Student: The target is a death domain-containing protein from the sponge Amphimedon queenslandica: MDRKPEVSELLEWLDELTRWKKFGTFLPGIRPHDLDIIEDEENRADNRKIALFGKWLRVYPEANWGHVIDALKKANEKELVEKVKKKLGILPVAKAGEEMVDGQEEADKEEMVDVN

The starting design is a 67-residue minibinder: NLLTAADIRAIKRRVYADFYALFRRWAARGYEMTPEEGKAWIKYRIKKAKRRLRKKKKKALKKKKNQ

Predicted starting complex, target first:
Amino acid sequence: MDRKPEVSELLEWLDELTRWKKFGTFLPGIRPHDLDIIEDEENRADNRKIALFGKWLRVYPEANWGHVIDALKKANEKELVEKVKKKLGILPVAKAGEEMVDGQEEADKEEMVDVN
Amino acid sequence: NLLTAADIRAIKRRVYADFYALFRRWAARGYEMTPEEGKAWIKYRIKKAKRRLRKKKKKALKKKKNQ
Repeated sequence: MDRKPEVSELLEWLDELTRWKKFGTFLPGIRPHDLDIIEDEENRADNRKIALFGKWLRVYPEANWGHVIDALKKANEKELVEKVKKKLGILPVAKAGEEMVDGQEEADKEEMVDVN
Repeated sequence: NLLTAADIRAIKRRVYADFYALFRRWAARGYEMTPEEGKAWIKYRIKKAKRRLRKKKKKALKKKKNQ
């Protein structure tokens, strides 16, 4: 969690992030004005996301994965929180040994349907 | 392997054309895209386009198999 994210990782691991602006409101160093500019200047989600990630990494040099996870939690992006933790090798501790398997399978099936 | 060399060339051409437009747009606004940002964006767009095309081809093969 102390590791600085690379832009490539942010793009790939957060590929399913659609509510980029809400997520951006919870990133330290990103102001509401910054988000409005990005929204006005870019019309495609992929371009908006790289603009956000690039801006954040420039204005907040202490950026780490803990900040990303915290912002995802605050934006109610539960599936992406789990994905990022899994990519980082940080897995939920099972209370009785195998809780992780059950929660992962059900959540993946129910939230794989995209809302357009 | 569902992607042909022609498929990959077409994807790359579209992604690089989109990249040039994005780079010019950002430069016009005073934002200089770093080499890392450019490489990451291109790689990401190519990978995403390949994944999308494979999915489309798998669906077409399933439909053809079921005829």

How does it sit?

Tutor: Every structure and binding outcome here is computed, not measured. On the binder's first helix, Asp18 pairs with target Arg44, Leu22 rests on target Asn47, and Arg25 and Arg29 meet the target's acidic Glu41/Glu42 patch. Binder Trp26 covers target Ile50 and Ala51. Binder Tyr31, in the loop, and Glu37, on the second helix, hold target Arg58. Further along that helix, Ala40, Trp41 and Tyr44 lie against target Val7, Ile50 and Leu11, while binder Lys47, Lys48 and Arg51 form salt bridges with the target's Glu12/Asp15/Asp46 cluster.

Student: With E37I/K47M, would the binder hold on more firmly?

Tutor: No, less firmly than the start, by prediction. Binder Ile37 trades the salt bridge to target Arg58 for packing on Ile50, and binder Met47 lets go of target Glu12. Binder Tyr31 also loses target Arg58. Lost charge pairing is a plausible cause, though neither edit is isolated.

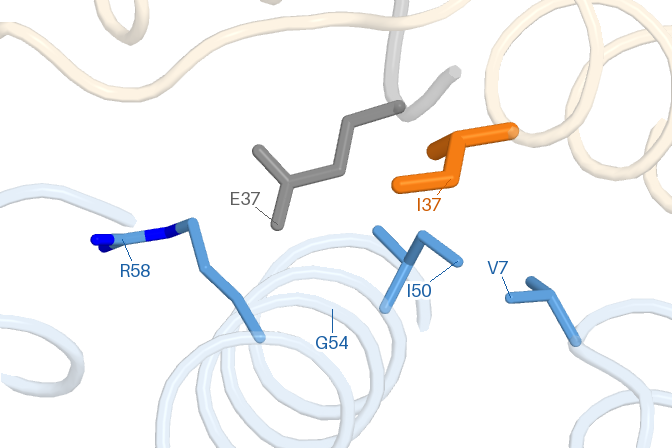
E37I, with the old side chain gray, the new one orange, and target Val7, Ile50, Gly54 and Arg58 blue. Each close-up shows one of several predicted models, with close polar atoms joined by dashes; a bond that most other predictions lack is treated as absent in the text.

Student: Judge Y31F/E36D/A40I: does binding drop?

Tutor: Yes, predicted binding drops steeply, with no reliable placement of the binder. Its Phe31 lacks the hydroxyl for bonding to target Arg58, and Ile40 adds bulk where alanine met target Val7 and Ser8. Binder Glu36 only grazed the target, so the other edits are likelier suspects.

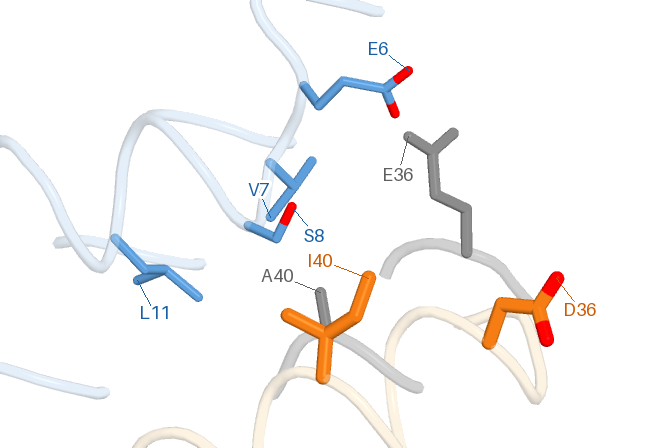
A40I and E36D near target Glu6, Val7, Ser8 and Leu11.

Student: If the binder carried E37R/K47Q, would binding get stronger?

Tutor: No, it is predicted to weaken greatly, and the binder's position becomes uncertain. Its Arg37 puts a positive charge near target Arg58, while Gln47 removes the charge that paired with target Glu12. Repulsion and lost attraction may add up.

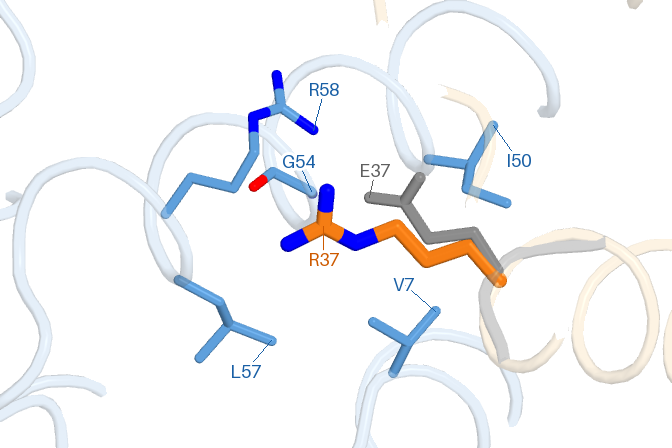
E37R laid onto the earlier pose, near target Val7, Ile50 and Arg58.

Student: Quick check on E37Q: gain, loss, or wash?

Tutor: A predicted loss. Glutamine is about glutamate's size but neutral. The bridge to target Arg58 disappears, leaving binder Gln37 just brushing target Val7 and Gly54. The binder shifts, and its Tyr31 loses that arginine too. This suggests the negative charge matters here.

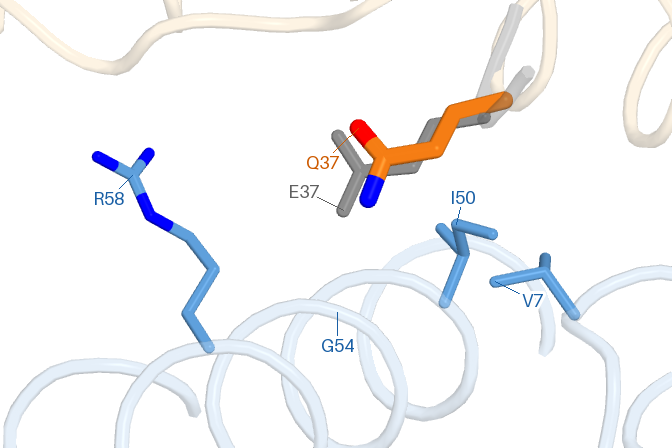
E37Q beside target Val7, Ile50, Gly54 and Arg58.

Student: How would A40W change engagement with the target?

Tutor: It weakens modelled engagement severely. Binder Ala40 tucks its methyl group against target Val7 and Ser8; with tryptophan, no convincing complex emerges. Probably the second helix lies too close to the target to admit a large ring system.

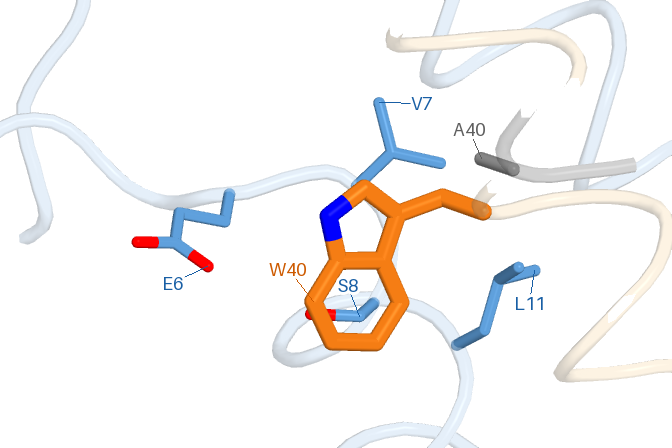
A40W near target Glu6, Val7, Ser8 and Leu11.

Student: Would L22N/R25H give a firmer hold?

Tutor: No, a far looser one is predicted, without a dependable pose. On the binder's first helix, polar asparagine replaces the leucine lying on target Asn47, and short, mostly neutral histidine replaces the arginine paired with target Glu42. Either could be responsible.

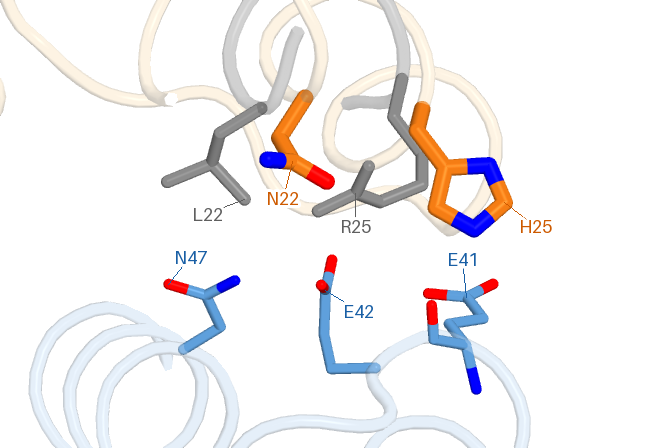
R25H and L22N laid onto the earlier pose, near target Glu41, Glu42 and Asn47.

Student: Does binding drop with R25K/R29E/A40N?

Tutor: Yes, computed binding drops sharply, and the new contacts cannot be trusted. Binder Lys25 stays positive, but Glu29 brings an acid to target Glu41 and Glu42, which likely repel it. Binder Asn40 may also crowd the spot that alanine filled.

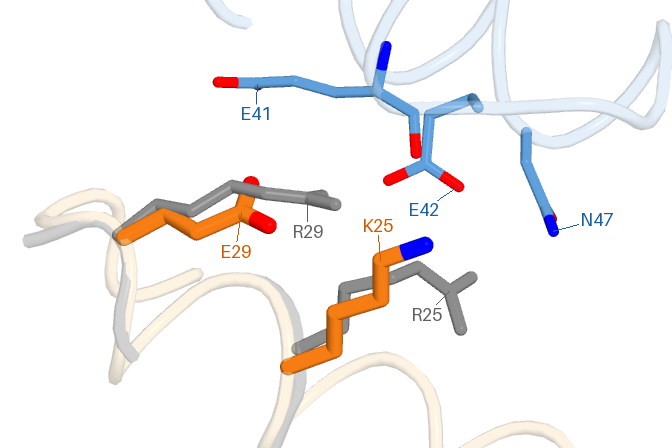
R29E and R25K laid onto the earlier pose, near target Glu41, Glu42 and Asn47.

Student: Would binding get stronger with L22M/R29H/A40L?

Tutor: No, it is expected to become much weaker, with no settled arrangement. Binder His29 is a poor substitute for arginine's bridges to target Glu41 and Glu42, and binder Leu40 again enlarges a small residue. Their effects cannot be separated from that of L22M.

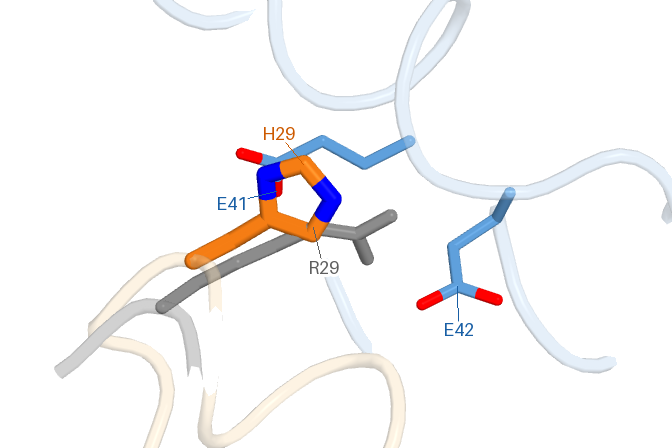
R29H laid onto the earlier pose, beside target Glu41 and Glu42.

Student: R29I/E37K: gain, loss, or wash?

Tutor: A large predicted loss, leaving the docking unresolved. Binder Ile29 cannot form salt bridges with target Glu41 and Glu42, and binder Lys37 reverses the charge facing target Arg58. Both helices presumably lose an anchor. The start remains the running best.

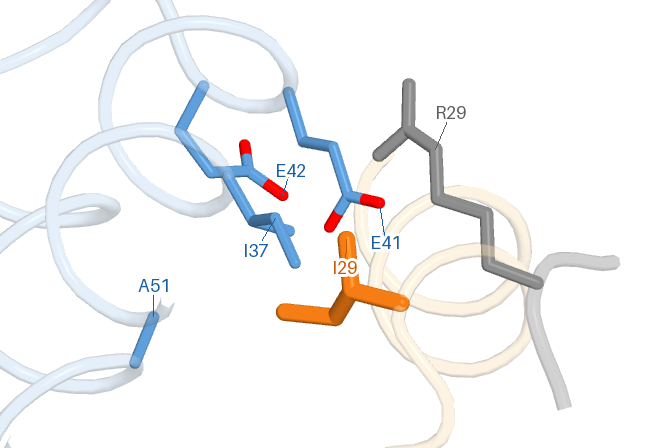
R29I laid onto the earlier pose, near target Ile37, Glu41, Glu42 and Ala51.

Student: What does Y44F do to engagement?

Tutor: It strengthens predicted engagement and becomes the running best. Binder Phe44 keeps the ring against target Leu11, Glu12, Asp15 and Asp46, but gives up tyrosine's hydrogen bonds to those aspartates. The contacts alone don't explain the gain. Perhaps those bonds never repaid the cost of stripping water from the hydroxyl and the acids.

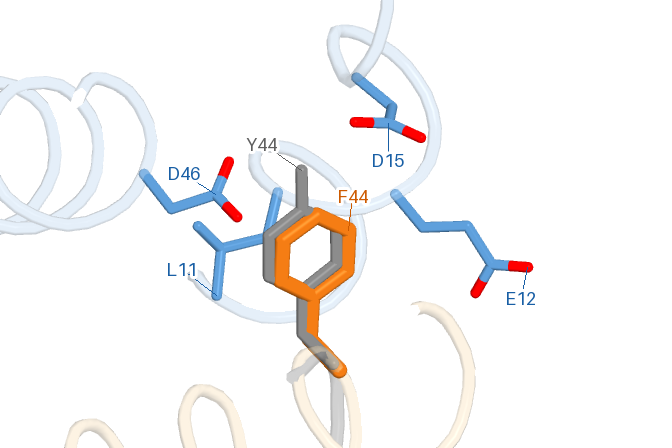
Y44F with the old binder laid onto the new pose, near target Leu11, Glu12, Asp15 and Asp46.

Student: Would adding R29H/A40H/F44H make the hold firmer?

Tutor: No, far less firm in the prediction, with no credible binding position. The binder loses the arginine paired with target Glu41, the small side chain against target Val7 and Ser8, and the nonpolar ring over target Leu11. Histidine may suit none of these roles.

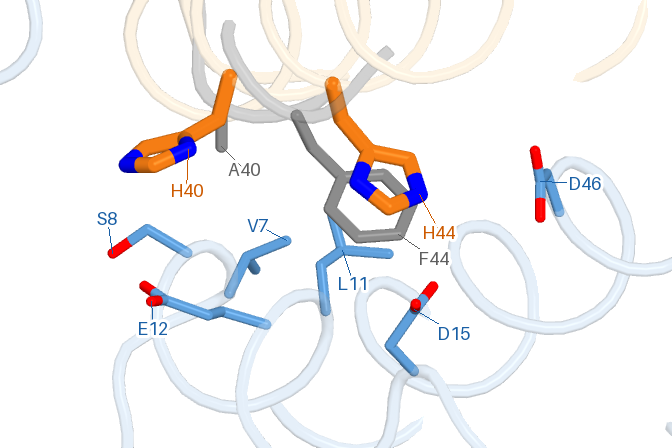
F44H and A40H near target Val7, Ser8, Leu11 and Asp46.

Student: Judge N1S/W26F/Y31D: does binding fall?

Tutor: No, predicted binding climbs, and all three join Y44F in the running best. Binder Phe26 still covers target Ile50 and Ala51, without tryptophan's hydrogen bond to target Glu42. Binder Asp31 gives up tyrosine's hold on target Arg58 and only skims Lys55, though an acid may suit that basic patch. The pose shifts, bringing binder Arg29 against target Glu42 and binder Glu37 against target Val7. Binder Ser1 makes no lasting contact, but no single edit can take the credit.

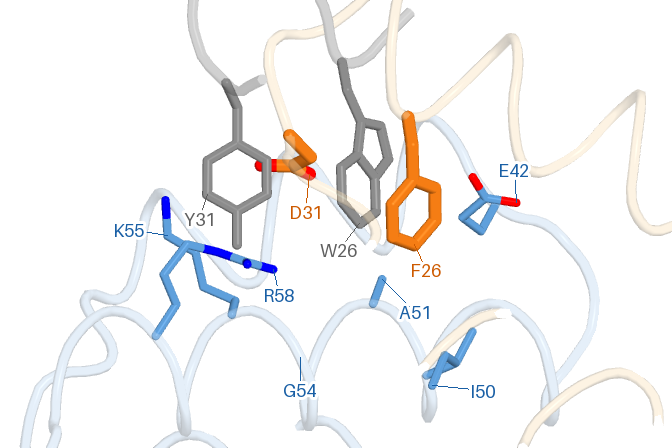
W26F and Y31D near target Glu42, Ile50, Ala51, Lys55 and Arg58.

Student: If that design carried S1A/E37D/R54K, would it bind more strongly?

Tutor: No, modelled binding stays about the same, so these edits are not kept. Binder Asp37 still touches target Val7 but loses the bridge to Arg58, while binder positions 1 and 54 stay off the interface. The retained charge may compensate, as may a hydrogen bond from binder Trp41 to the backbone of target Asp46 in the shifted pose.

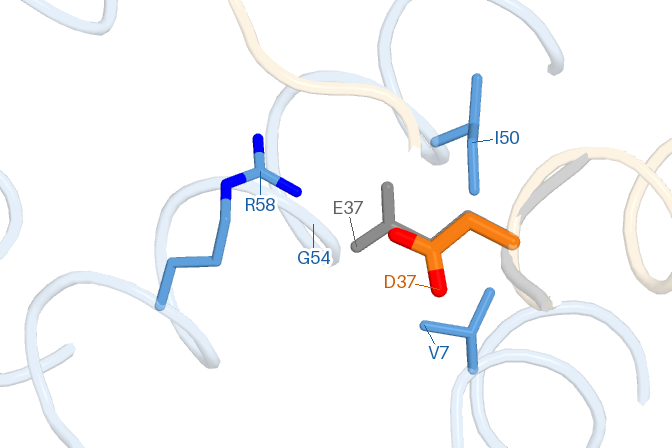
E37D beside target Val7, Ile50, Gly54 and Arg58.

Student: Is A40M/F44H a gain, a loss, or a wash?

Tutor: A heavy computed loss. The binder shifts, and its Met40 reaches target Val7 as well as Ser8. Binder His44, however, keeps only target Leu11, losing Glu12, Asp15 and Asp46. Methionine may displace the helix, or the smaller ring may fill its site poorly.

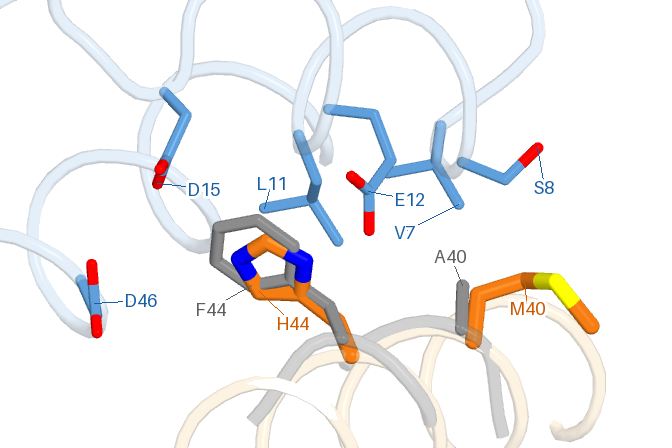
F44H and A40M near target Val7, Ser8, Leu11, Glu12, Asp15 and Asp46.

Student: How would L3F/L22I/F26R change engagement?

Tutor: Predicted engagement is essentially unchanged, and the running best stands. Binder Phe3 stays off the interface, and Ile22 meets target Asn47 as leucine did. Binder Arg26 keeps target Ala51 but loses Ile50. Its long carbon stem may partly replace the ring, and the shifted pose adds packing between binder Glu37 and target Gly54.

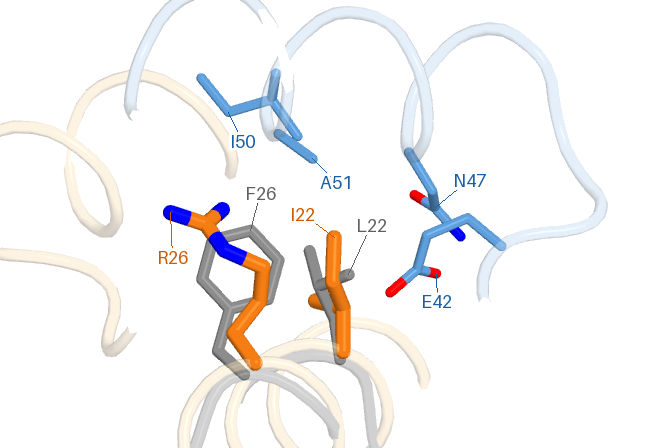
F26R and L22I near target Glu42, Asn47, Ile50 and Ala51.

Student: With L22I/W41Y, would the binder hold more firmly?

Tutor: Yes, more firmly by prediction, making this the running best. Binder Trp41 was resting on target Ile50; tyrosine keeps that and adds packing and a hydrogen bond to target Asn47, which binder Ile22 also touches. As the pose adjusts, binder Phe26 reaches target Glu42, while binder Arg45 loses a bridge to target Asp46. Tyrosine plausibly suits this half-polar spot, but its contribution is not isolated.

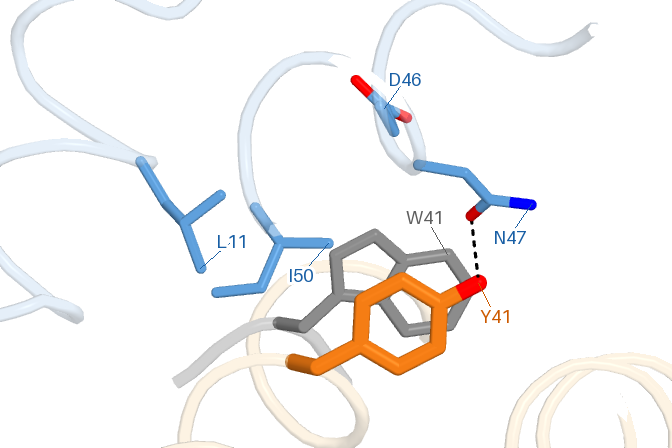
W41Y near target Leu11, Asp46, Asn47 and Ile50.

Student: Does binding drop with E37Y/F44L/R54K?

Tutor: Yes, modelled binding drops a long way. Binder Tyr37 adds target Gly54 to its contact with Val7, but sacrifices the charge. Binder Leu44 touches only target Leu11, and binder Arg51 loses its bridge to target Asp15; binder Lys54 stays clear. Hydrophobicity at position 44 may be insufficient without the broad ring, though E37Y could share the blame.

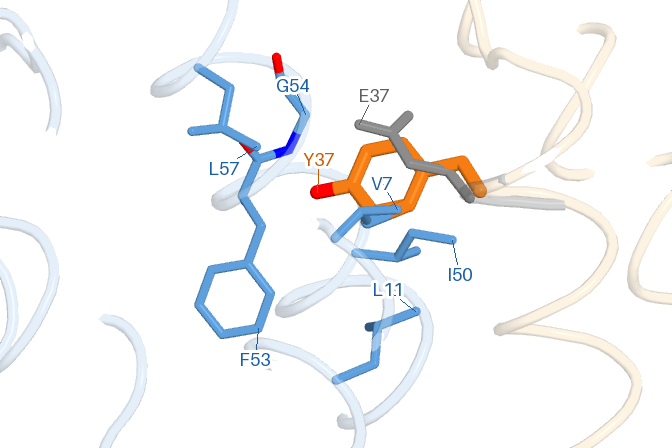
E37Y with the old binder laid onto the new pose, near target Val7, Ile50 and Gly54.

Student: If the binder carried R29A, would binding get stronger?

Tutor: No, it is predicted to weaken. Binder Arg29 lies along target Glu41 and forms salt bridges with Glu41 and Glu42, whereas alanine scarcely reaches Glu41. Binder Phe26 and Glu37 lose packing too. Arginine's length and charge both appear useful.

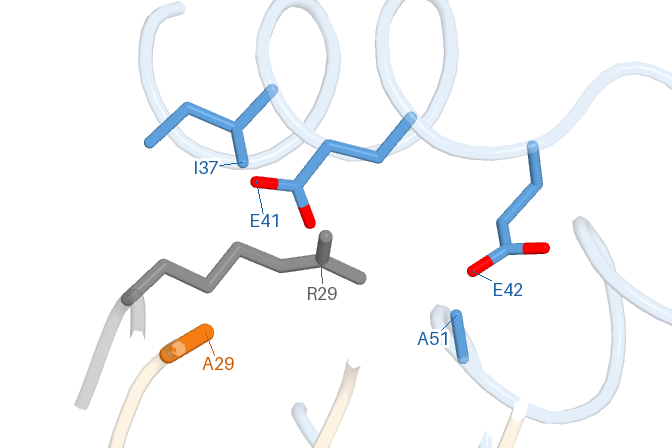
R29A near target Ile37, Glu41, Glu42 and Ala51.

Student: Which design is best overall?

Tutor: The one carrying N1S/L22I/W26F/Y31D/W41Y/Y44F, predicted to bind far better than the start, with a confidently modelled interface: SLLTAADIRAIKRRVYADFYAIFRRFAARGDEMTPEEGKAYIKFRIKKAKRRLRKKKKKALKKKKNQ

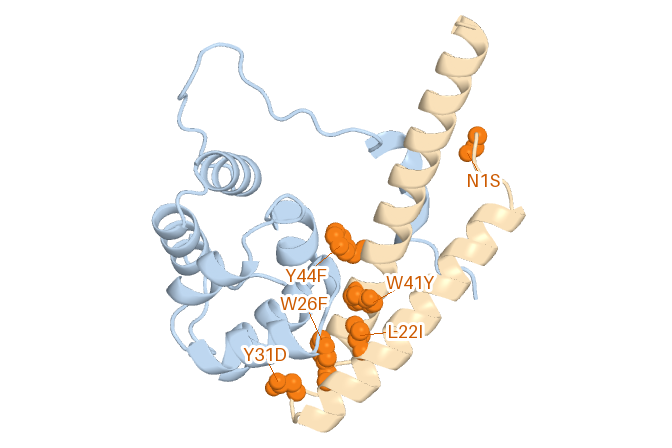
The final complex, with the target pale blue, the binder pale orange, and side chains that differ from the start as orange spheres.

Student: So what does this target want from a binder?

Tutor: The predictions favor a close-fitting aromatic centre. That means binder Phe44 over target Leu11 and its acidic neighbours, binder Tyr41 and Ile22 at target Asn47, and binder Phe26 on target Ile50 and Ala51, although position 26 seems more tolerant. Binder Ala40 should stay small: every design enlarging it fares far worse, though only tryptophan appears alone.

Around that centre they favor complementary charges. Binder Arg25 and Arg29 face target Glu41 and Glu42, and binder Lys47, Lys48, Lys50 and Arg51 meet the target's Glu12, Asp15, Asp46 and Glu110. Acids suit binder positions 31 and 37; in the final design, Asp31 bridges to target Lys55 and Arg58, while binder Glu37 rests on target Val7. The changes to avoid in the binder are bulk at 40, removing or reversing the charge at 29 or 37, and probably anything smaller than phenylalanine at 44.